The target is an archaeal Cupin 2 conserved barrel domain protein: MEVVRFNEMEEFNTPEGIMKPLFVSEKIAVIYLKIPAGLKVEPHSHPRDGAMIVTKGRVKLNDVELKAYDFAYISANFEVGMECEEKAEAILISVNPGYKSLDELKSILRRFEK

The starting antibody Fv, with its heavy (HC) and light (LC) chains each numbered sequentially: VH: EVQLQESGPSLVKPSQTLSLTCSVTGDSSTFGKFSWIRKFPGNKLEYMGYILWIGIKQYHPSLKSRISITRDTSKNQYYLQLNSVTTEDTATYYCARRGFKYWGQGTSVTVSS VL: DIVLTQSPATLSVTPGDSVSLSCRASQSVGSALHWYQQKSHESPRLLIKYGKTLASGIPSRFSGSGSGTDFTLSINSVETEDFGMYFCQQSQQSPRTFGGGTKLEIK

Here is the predicted structure of the unmutated complex.
Amino acid sequence: MEVVRFNEMEEFNTPEGIMKPLFVSEKIAVIYLKIPAGLKVEPHSHPRDGAMIVTKGRVKLNDVELKAYDFAYISANFEVGMECEEKAEAILISVNPGYKSLDELKSILRRFEK
Amino acid sequence: EVQLQESGPSLVKPSQTLSLTCSVTGDSSTFGKFSWIRKFPGNKLEYMGYILWIGIKQYHPSLKSRISITRDTSKNQYYLQLNSVTTEDTATYYCARRGFKYWGQGTSVTVSS
Amino acid sequence: DIVLTQSPATLSVTPGDSVSLSCRASQSVGSALHWYQQKSHESPRLLIKYGKTLASGIPSRFSGSGSGTDFTLSINSVETEDFGMYFCQQSQQSPRTFGGGTKLEIK
Repeated sequence: MEVVRFNEMEEFNTPEGIMKPLFVSEKIAVIYLKIPAGLKVEPHSHPRDGAMIVTKGRVKLNDVELKAYDFAYISANFEVGMECEEKAEAILISVNPGYKSLDELKSILRRFEK
Repeated sequence: EVQLQESGPSLVKPSQTLSLTCSVTGDSSTFGKFSWIRKFPGNKLEYMGYILWIGIKQYHPSLKSRISITRDTSKNQYYLQLNSVTTEDTATYYCARRGFKYWGQGTSVTVSS
Repeated sequence: DIVLTQSPATLSVTPGDSVSLSCRASQSVGSALHWYQQKSHESPRLLIKYGKTLASGIPSRFSGSGSGTDFTLSINSVETEDFGMYFCQQSQQSPRTFGGGTKLEIK
């Protein structure tokens, strides 16, 4: 069992908002997001399954609005875009994310940090 | 204003690897999706795949065993490798960004002995 | 893969005619269907996004309609600059796919 303390994890200010990687392994990645008002992410897909749970505010995935604690499972290859009118918070989960470790993901995030 | 420019060889022999570079100027941001598309003789378009800024890649299933899309964000460059080419890979190759709003000029590649 | 079938393959018209180009998807793409124009020796140009939304800088004689599996691009009063290839493209599911194209040519 591995426990991560949310308040001890590093945050990265990226073009898509603040990202806080909580856990990364070859099997799963869990990332906390603070999503700024007015953010739009163009539709894209992943070759592997993923999920999002909104923890605060509202997020629109394609044409579907998610409120706090609404959950979306996103099948591989399904194209999803995101829009956010007001600030929101969410957790992203990636199955078999293609990152080997937390350090690898942090290295990528630092390259794009504002 | 954003400009994309493809570069690489115009002639490649069968069984070799095709390597192309897309250089982006006029926009210091590498945020978003970056795509490779090709147009065959006879005007057929094929979406080859893309790479996201966070490193996530999607490839056309028919190319998955032979294709690699990579980047160097410090140079604002994106790369296409296509292994084991045949004459059927003869096409004009385009790079594109932001839902195809920005396209490169295209580079013509012939695969021939 | 989602197959897009465009019809007709070739459409011969006189400038001033009004025309409609069809794109049919093998399964629903919702509204995630886009139209491109490609003239000889040019890169493709986005005309219509999400079935009906005119892209920036595109003349109002272009319009799009449809959703799900059946989409139409309409050109009201074709101008000489409109001749060329027209492609539909879906972005509902990867791989993103293009239709085979419709050639719009002078009669």

All structures and binding changes described here are computational predictions, not experimental observations.

The first variant is LC p.Gln93Ile, in CDR-L3, where the glutamine rests against the target's Asn77. It is predicted to bind more tightly than the start and becomes the incumbent. The isoleucine lies against target Phe78 instead, plausibly a better partner for a nonpolar side chain.

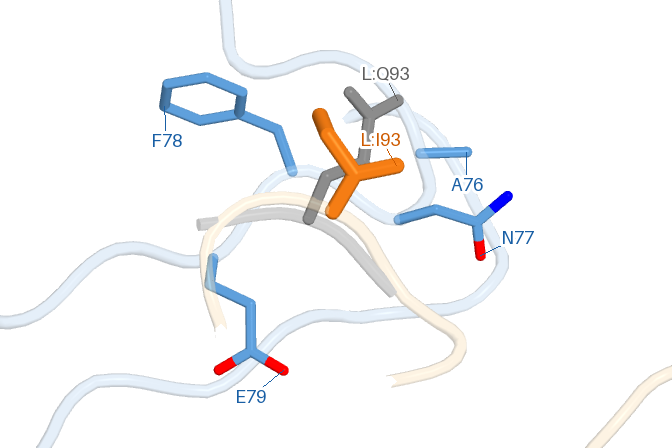
LC p.Gln93Ile, with the old side chain in gray, the new one in orange, and target Asn77, Phe78 and Glu79 in blue. Here and below, any dashes link polar atoms that lie close in one sampled model; the discussion ignores those that don't recur across predictions.

In the same loop, LC p.Arg96Leu replaces an arginine that forms a salt bridge with target Glu79 and a hydrogen bond to the backbone of target Pro43. This variant comes out behind in the prediction. Leucine still touches Glu79 but can make neither polar interaction, which probably explains the loss.

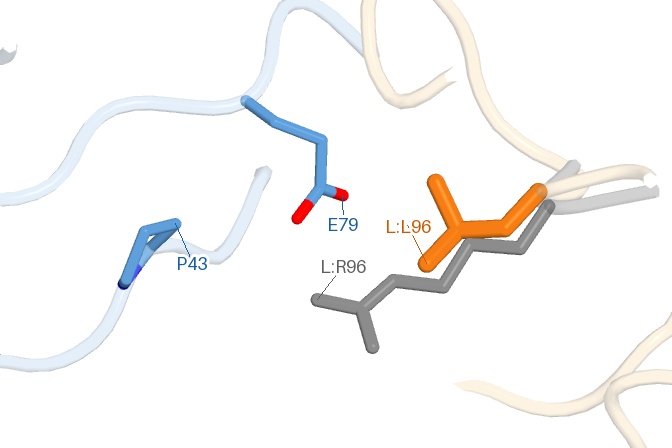
LC p.Arg96Leu beside target Pro43 and Glu79.

HC p.Tyr50Phe removes the hydroxyl from a CDR-H2 tyrosine that hydrogen-bonds to both the backbone and side chain of target Ser45. The predicted loss is large. The complex can no longer be modelled reliably, suggesting that this one hydroxyl helps anchor the antibody.

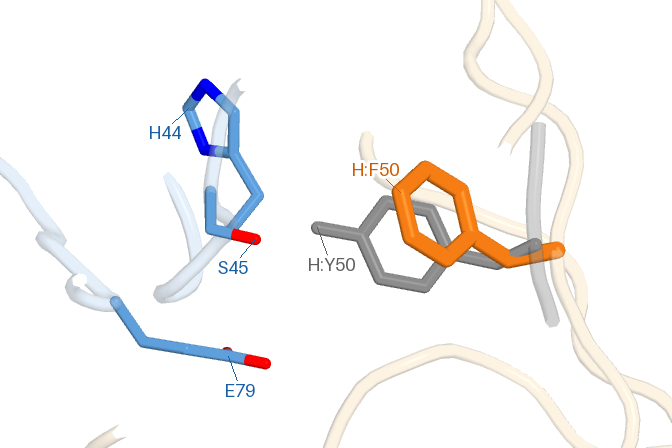
HC p.Tyr50Phe with target His44, Ser45 and Glu79.

Also in CDR-H2, HC p.Leu52Phe enlarges a residue that leans on target His44. Predicted binding hardly moves, so the incumbent stays. Phenylalanine meets the same histidine, and its extra bulk seems to add nothing.

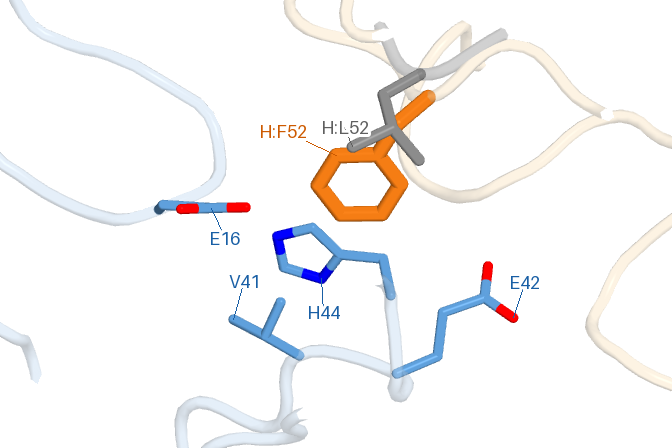
HC p.Leu52Phe near target Glu16, Glu42 and His44.

LC p.Ser91Asp alters a CDR-L3 serine that only grazes target Glu79. The change is expected to reduce affinity sharply. No dependable binding arrangement emerges, but repulsion between the new carboxylate and the glutamate is a reasonable guess at the cause.

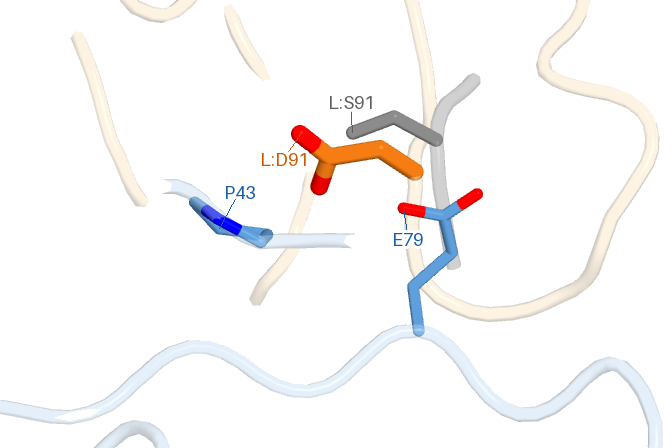
LC p.Ser91Asp near target Pro43 and Glu79.

LC p.Ile93Leu swaps the isoleucine lying against target Phe78 for its isomer. The prediction is about level, and isoleucine is kept. Leucine touches target Asn77 instead, so the particular contact with Phe78 may matter less than having a nonpolar residue here.

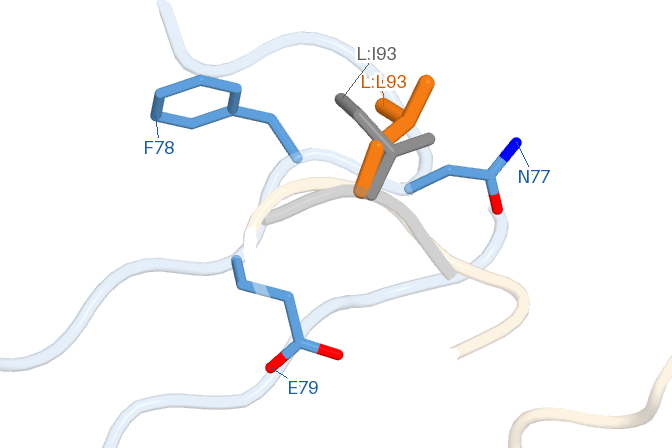
LC p.Ile93Leu alongside target Asn77, Phe78 and Glu79.

LC p.Arg96Val puts a short, branched side chain in place of the arginine that bonds to target Pro43 and Glu79. It is predicted to bind much more weakly, with no trustworthy placement on the target. Valine lacks the charge and hydrogen-bond donors, and may also be too short for the contact that leucine retains.

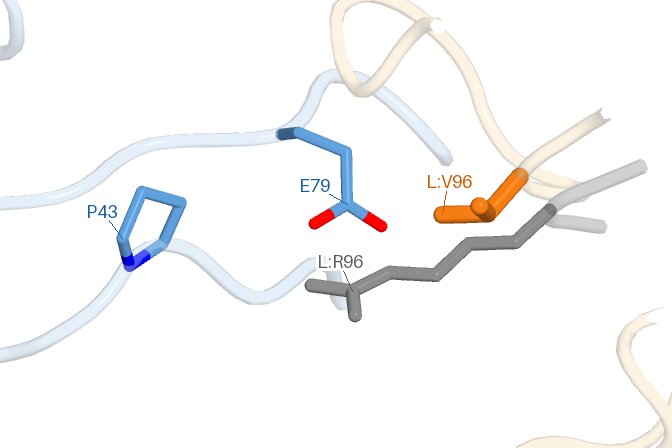
LC p.Arg96Val with target Pro43 and Glu79.

In CDR-H1, HC p.Lys33Leu replaces a lysine that donates a hydrogen bond to the backbone of target Pro43. The result is a large predicted gain, and the change joins LC Ile93 in the incumbent. Leucine settles against target Glu42 and His44, and HC Tyr50 now touches that histidine too, while LC Ile93 leaves target Phe78. Burying a lysine means stripping water from a charge, and one hydrogen bond probably repays that cost poorly.

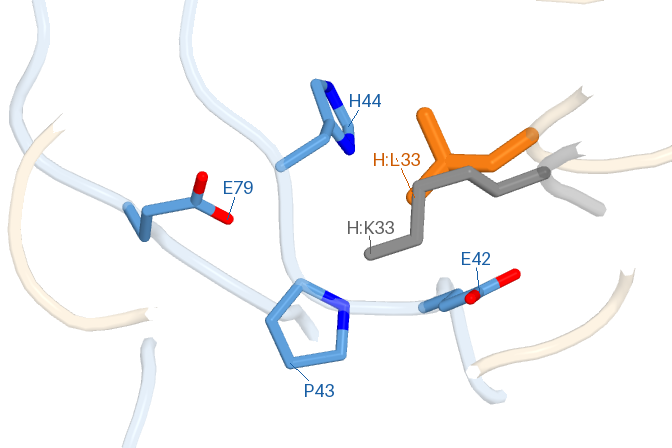
HC p.Lys33Leu among target Glu42, Pro43 and His44.

HC p.Gly99Gln adds a side chain to a CDR-H3 residue whose backbone hydrogen-bonds to target Glu42. Expected affinity is essentially unchanged, and glycine stays. Glutamine keeps the bond and adds some contact with Glu42, so the backbone appears to do the useful work.

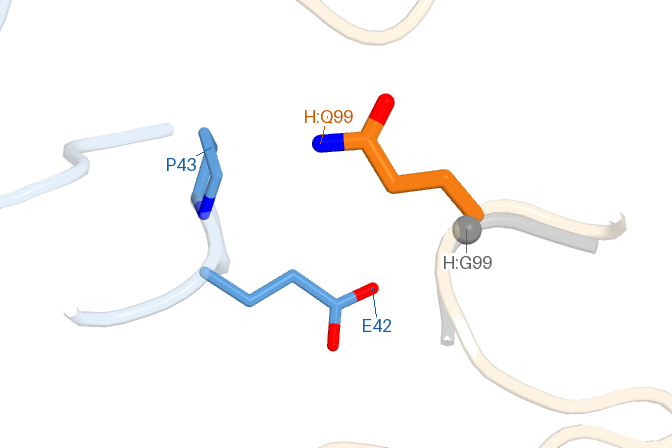
HC p.Gly99Gln next to target Glu42 and Pro43.

LC p.Ser94Gln lengthens a CDR-L3 serine that hydrogen-bonds to target Ser45 and Glu79, while nestling against target Asn77 and pairing backbones with it. The variant falls far behind in the prediction. The Asn77 contacts survive, but both side-chain bonds disappear, as does a backbone bond from HC Ile54 to target Tyr99. Glutamine is polar too, but is likely too long to fit where the hydroxyl sits.

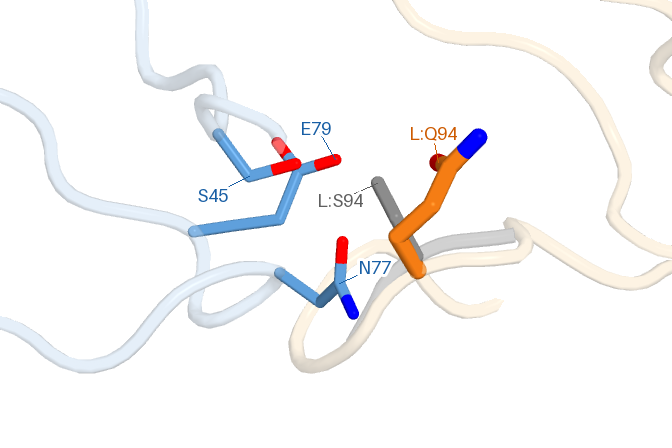
LC p.Ser94Gln with target Ser45, Asn77 and Glu79.

HC p.Leu33Ile moves the branch point of the side chain resting on target Glu42 and His44. The prediction shows no real difference, so leucine remains. Isoleucine reaches the same two residues, suggesting that either aliphatic shape suits this patch.

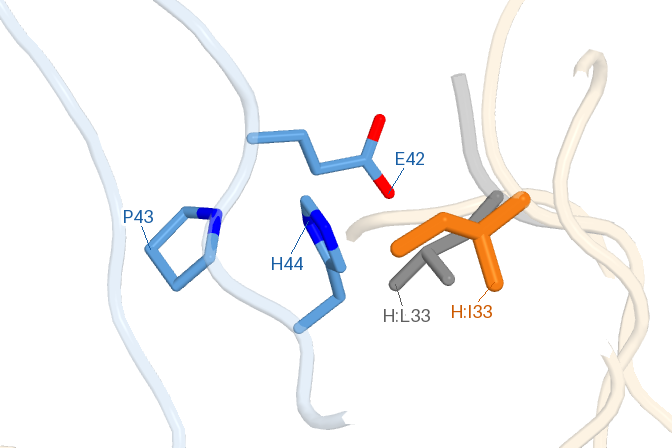
HC p.Leu33Ile beside target Glu42, Pro43 and His44.

HC p.Gln58Ile changes a CDR-H2 glutamine that hydrogen-bonds to the target at Ser45, Asn77 and the His46 backbone, and touches its Pro47. This is expected to hurt badly. Isoleucine merely rests against Ser45, and the loss most likely reflects polar target groups left without the amide as a partner.

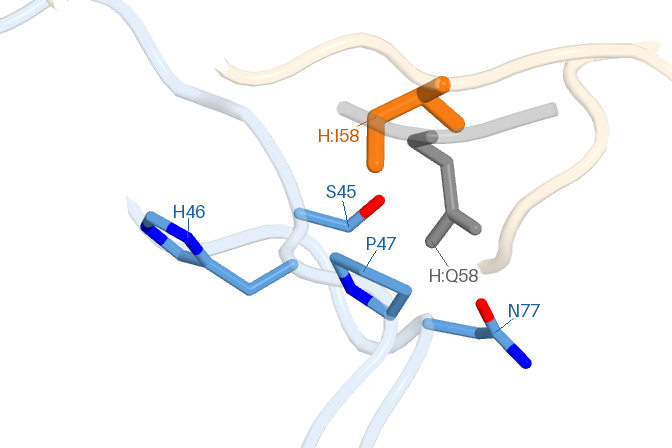
HC p.Gln58Ile among target Ser45, His46, Pro47 and Asn77.

HC p.Tyr50Phe returns, now with HC Leu33 present and the tyrosine touching target His44 as well as bonding to target Ser45. Binding is again predicted to be much weaker. Phenylalanine only brushes those residues, and HC Gln58 loses its bond to the target's His46 backbone. The hydroxyl may hold neighboring contacts in place along with its own.

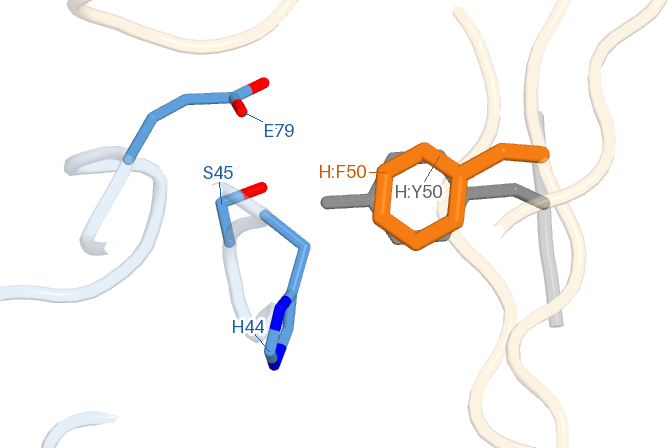
HC p.Tyr50Phe near target His44, Ser45 and Glu79.

In CDR-H1, HC p.Phe31Leu replaces a ring that lies across target Pro15 and Glu16. The change is expected to reduce affinity. Leucine keeps only the proline contact, so the broader aromatic face probably covers this target loop better.

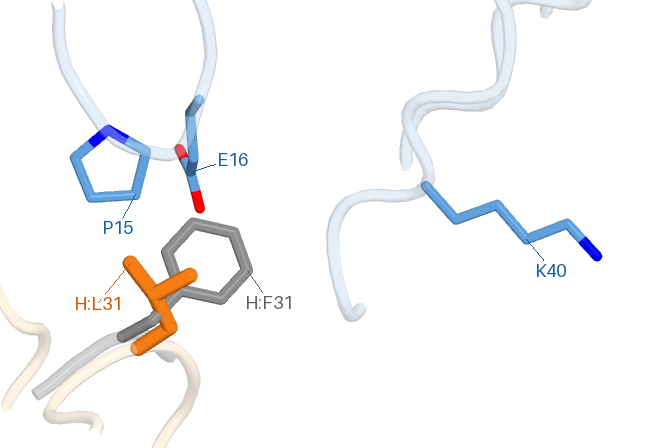
HC p.Phe31Leu with target Pro15 and Glu16.

HC p.Ile56Val trims one carbon from a CDR-H2 residue in contact with target His46. It comes out behind the incumbent in the prediction. Valine still touches the histidine, and the contacts alone do not explain the loss.

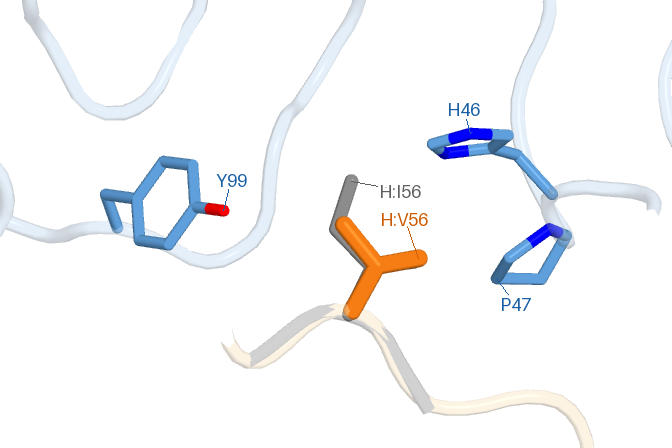
HC p.Ile56Val near target His46, Pro47 and Tyr99.

LC p.Arg96Phe substitutes an aromatic ring for the arginine that engages target Glu79 and the Pro43 backbone. A large predicted loss follows, and the binding geometry becomes uncertain. With leucine and valine also behind, it seems that nonpolar bulk cannot stand in for arginine's charge and hydrogen bonding.

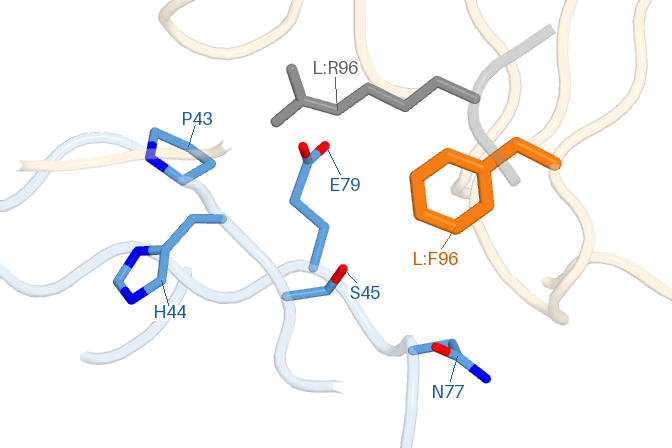
LC p.Arg96Phe with target Pro43, His44, Ser45 and Glu79.

LC p.Gln92Leu changes a CDR-L3 residue that sits against target Phe78 and shares a backbone-to-backbone hydrogen bond with target Glu79. The variant is predicted to bind more tightly and becomes the incumbent. Both contacts persist, and leucine presumably makes a better neighbor for the phenyl ring. Elsewhere, LC Arg96 adds packing against Glu79, HC Leu33 slips off target His44, and HC Lys64 comes near the similarly charged target Arg48.

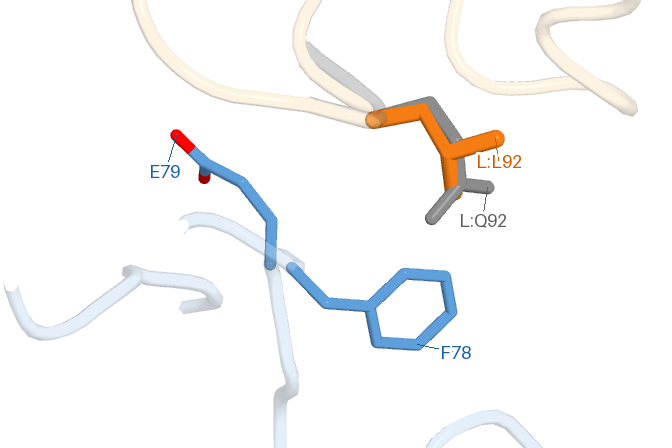
LC p.Gln92Leu beside target Phe78 and Glu79.

HC p.Tyr50Asn puts a small polar residue in place of the tyrosine that touches target His44 and bonds to target Ser45. It is expected to hurt considerably and is not kept. Asparagine makes no lasting contact with the target, and HC Gln58 again loses its bond to target His46. A hydrogen-bonding group apparently helps here only if it has the reach.

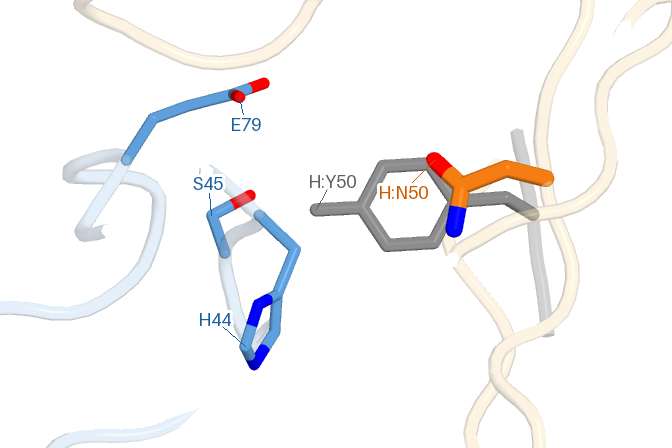
HC p.Tyr50Asn with target His44, Ser45 and Glu79.

The best design overall is HC p.Lys33Leu + LC p.Gln92Leu + LC p.Gln93Ile, which is predicted to bind much more tightly than the start and has a confidently modelled interface: VH: EVQLQESGPSLVKPSQTLSLTCSVTGDSSTFGLFSWIRKFPGNKLEYMGYILWIGIKQYHPSLKSRISITRDTSKNQYYLQLNSVTTEDTATYYCARRGFKYWGQGTSVTVSS VL: DIVLTQSPATLSVTPGDSVSLSCRASQSVGSALHWYQQKSHESPRLLIKYGKTLASGIPSRFSGSGSGTDFTLSINSVETEDFGMYFCQQSLISPRTFGGGTKLEIK

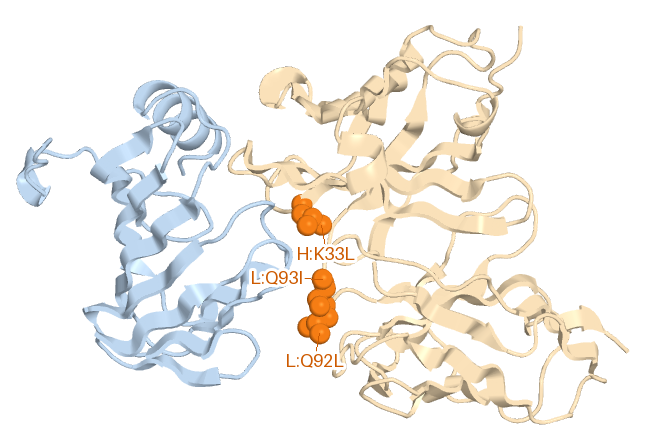
The final complex, with the target in pale blue, the binder in pale orange and the changed side chains as orange spheres.

Against this target, the predictions favor a closely fitted polar core with nonpolar residues around it. The core is HC Tyr50, HC Gln58 and LC Ser94, all hydrogen-bonded to target Ser45, plus LC Arg96 paired with target Glu79. Length appears to matter as well as polarity, since neither asparagine at HC 50 nor glutamine at LC 94 can substitute.

Around that core, the predictions favor leucine or isoleucine at HC 33, by target Glu42, and at LC 93, along with leucine at LC 92 against target Phe78. They prefer phenylalanine to leucine at HC 31 and isoleucine to valine at HC 56, while HC 52 and HC 99 each tolerate the larger residue tried. HC Trp53 and HC Ile54 cover a hydrophobic patch that includes target Met19 and Leu109, though no variant tests them. The things to avoid are removing the core's hydrogen bonds or salt bridge, leaving a lysine at HC 33, and placing a negative charge next to target Glu79.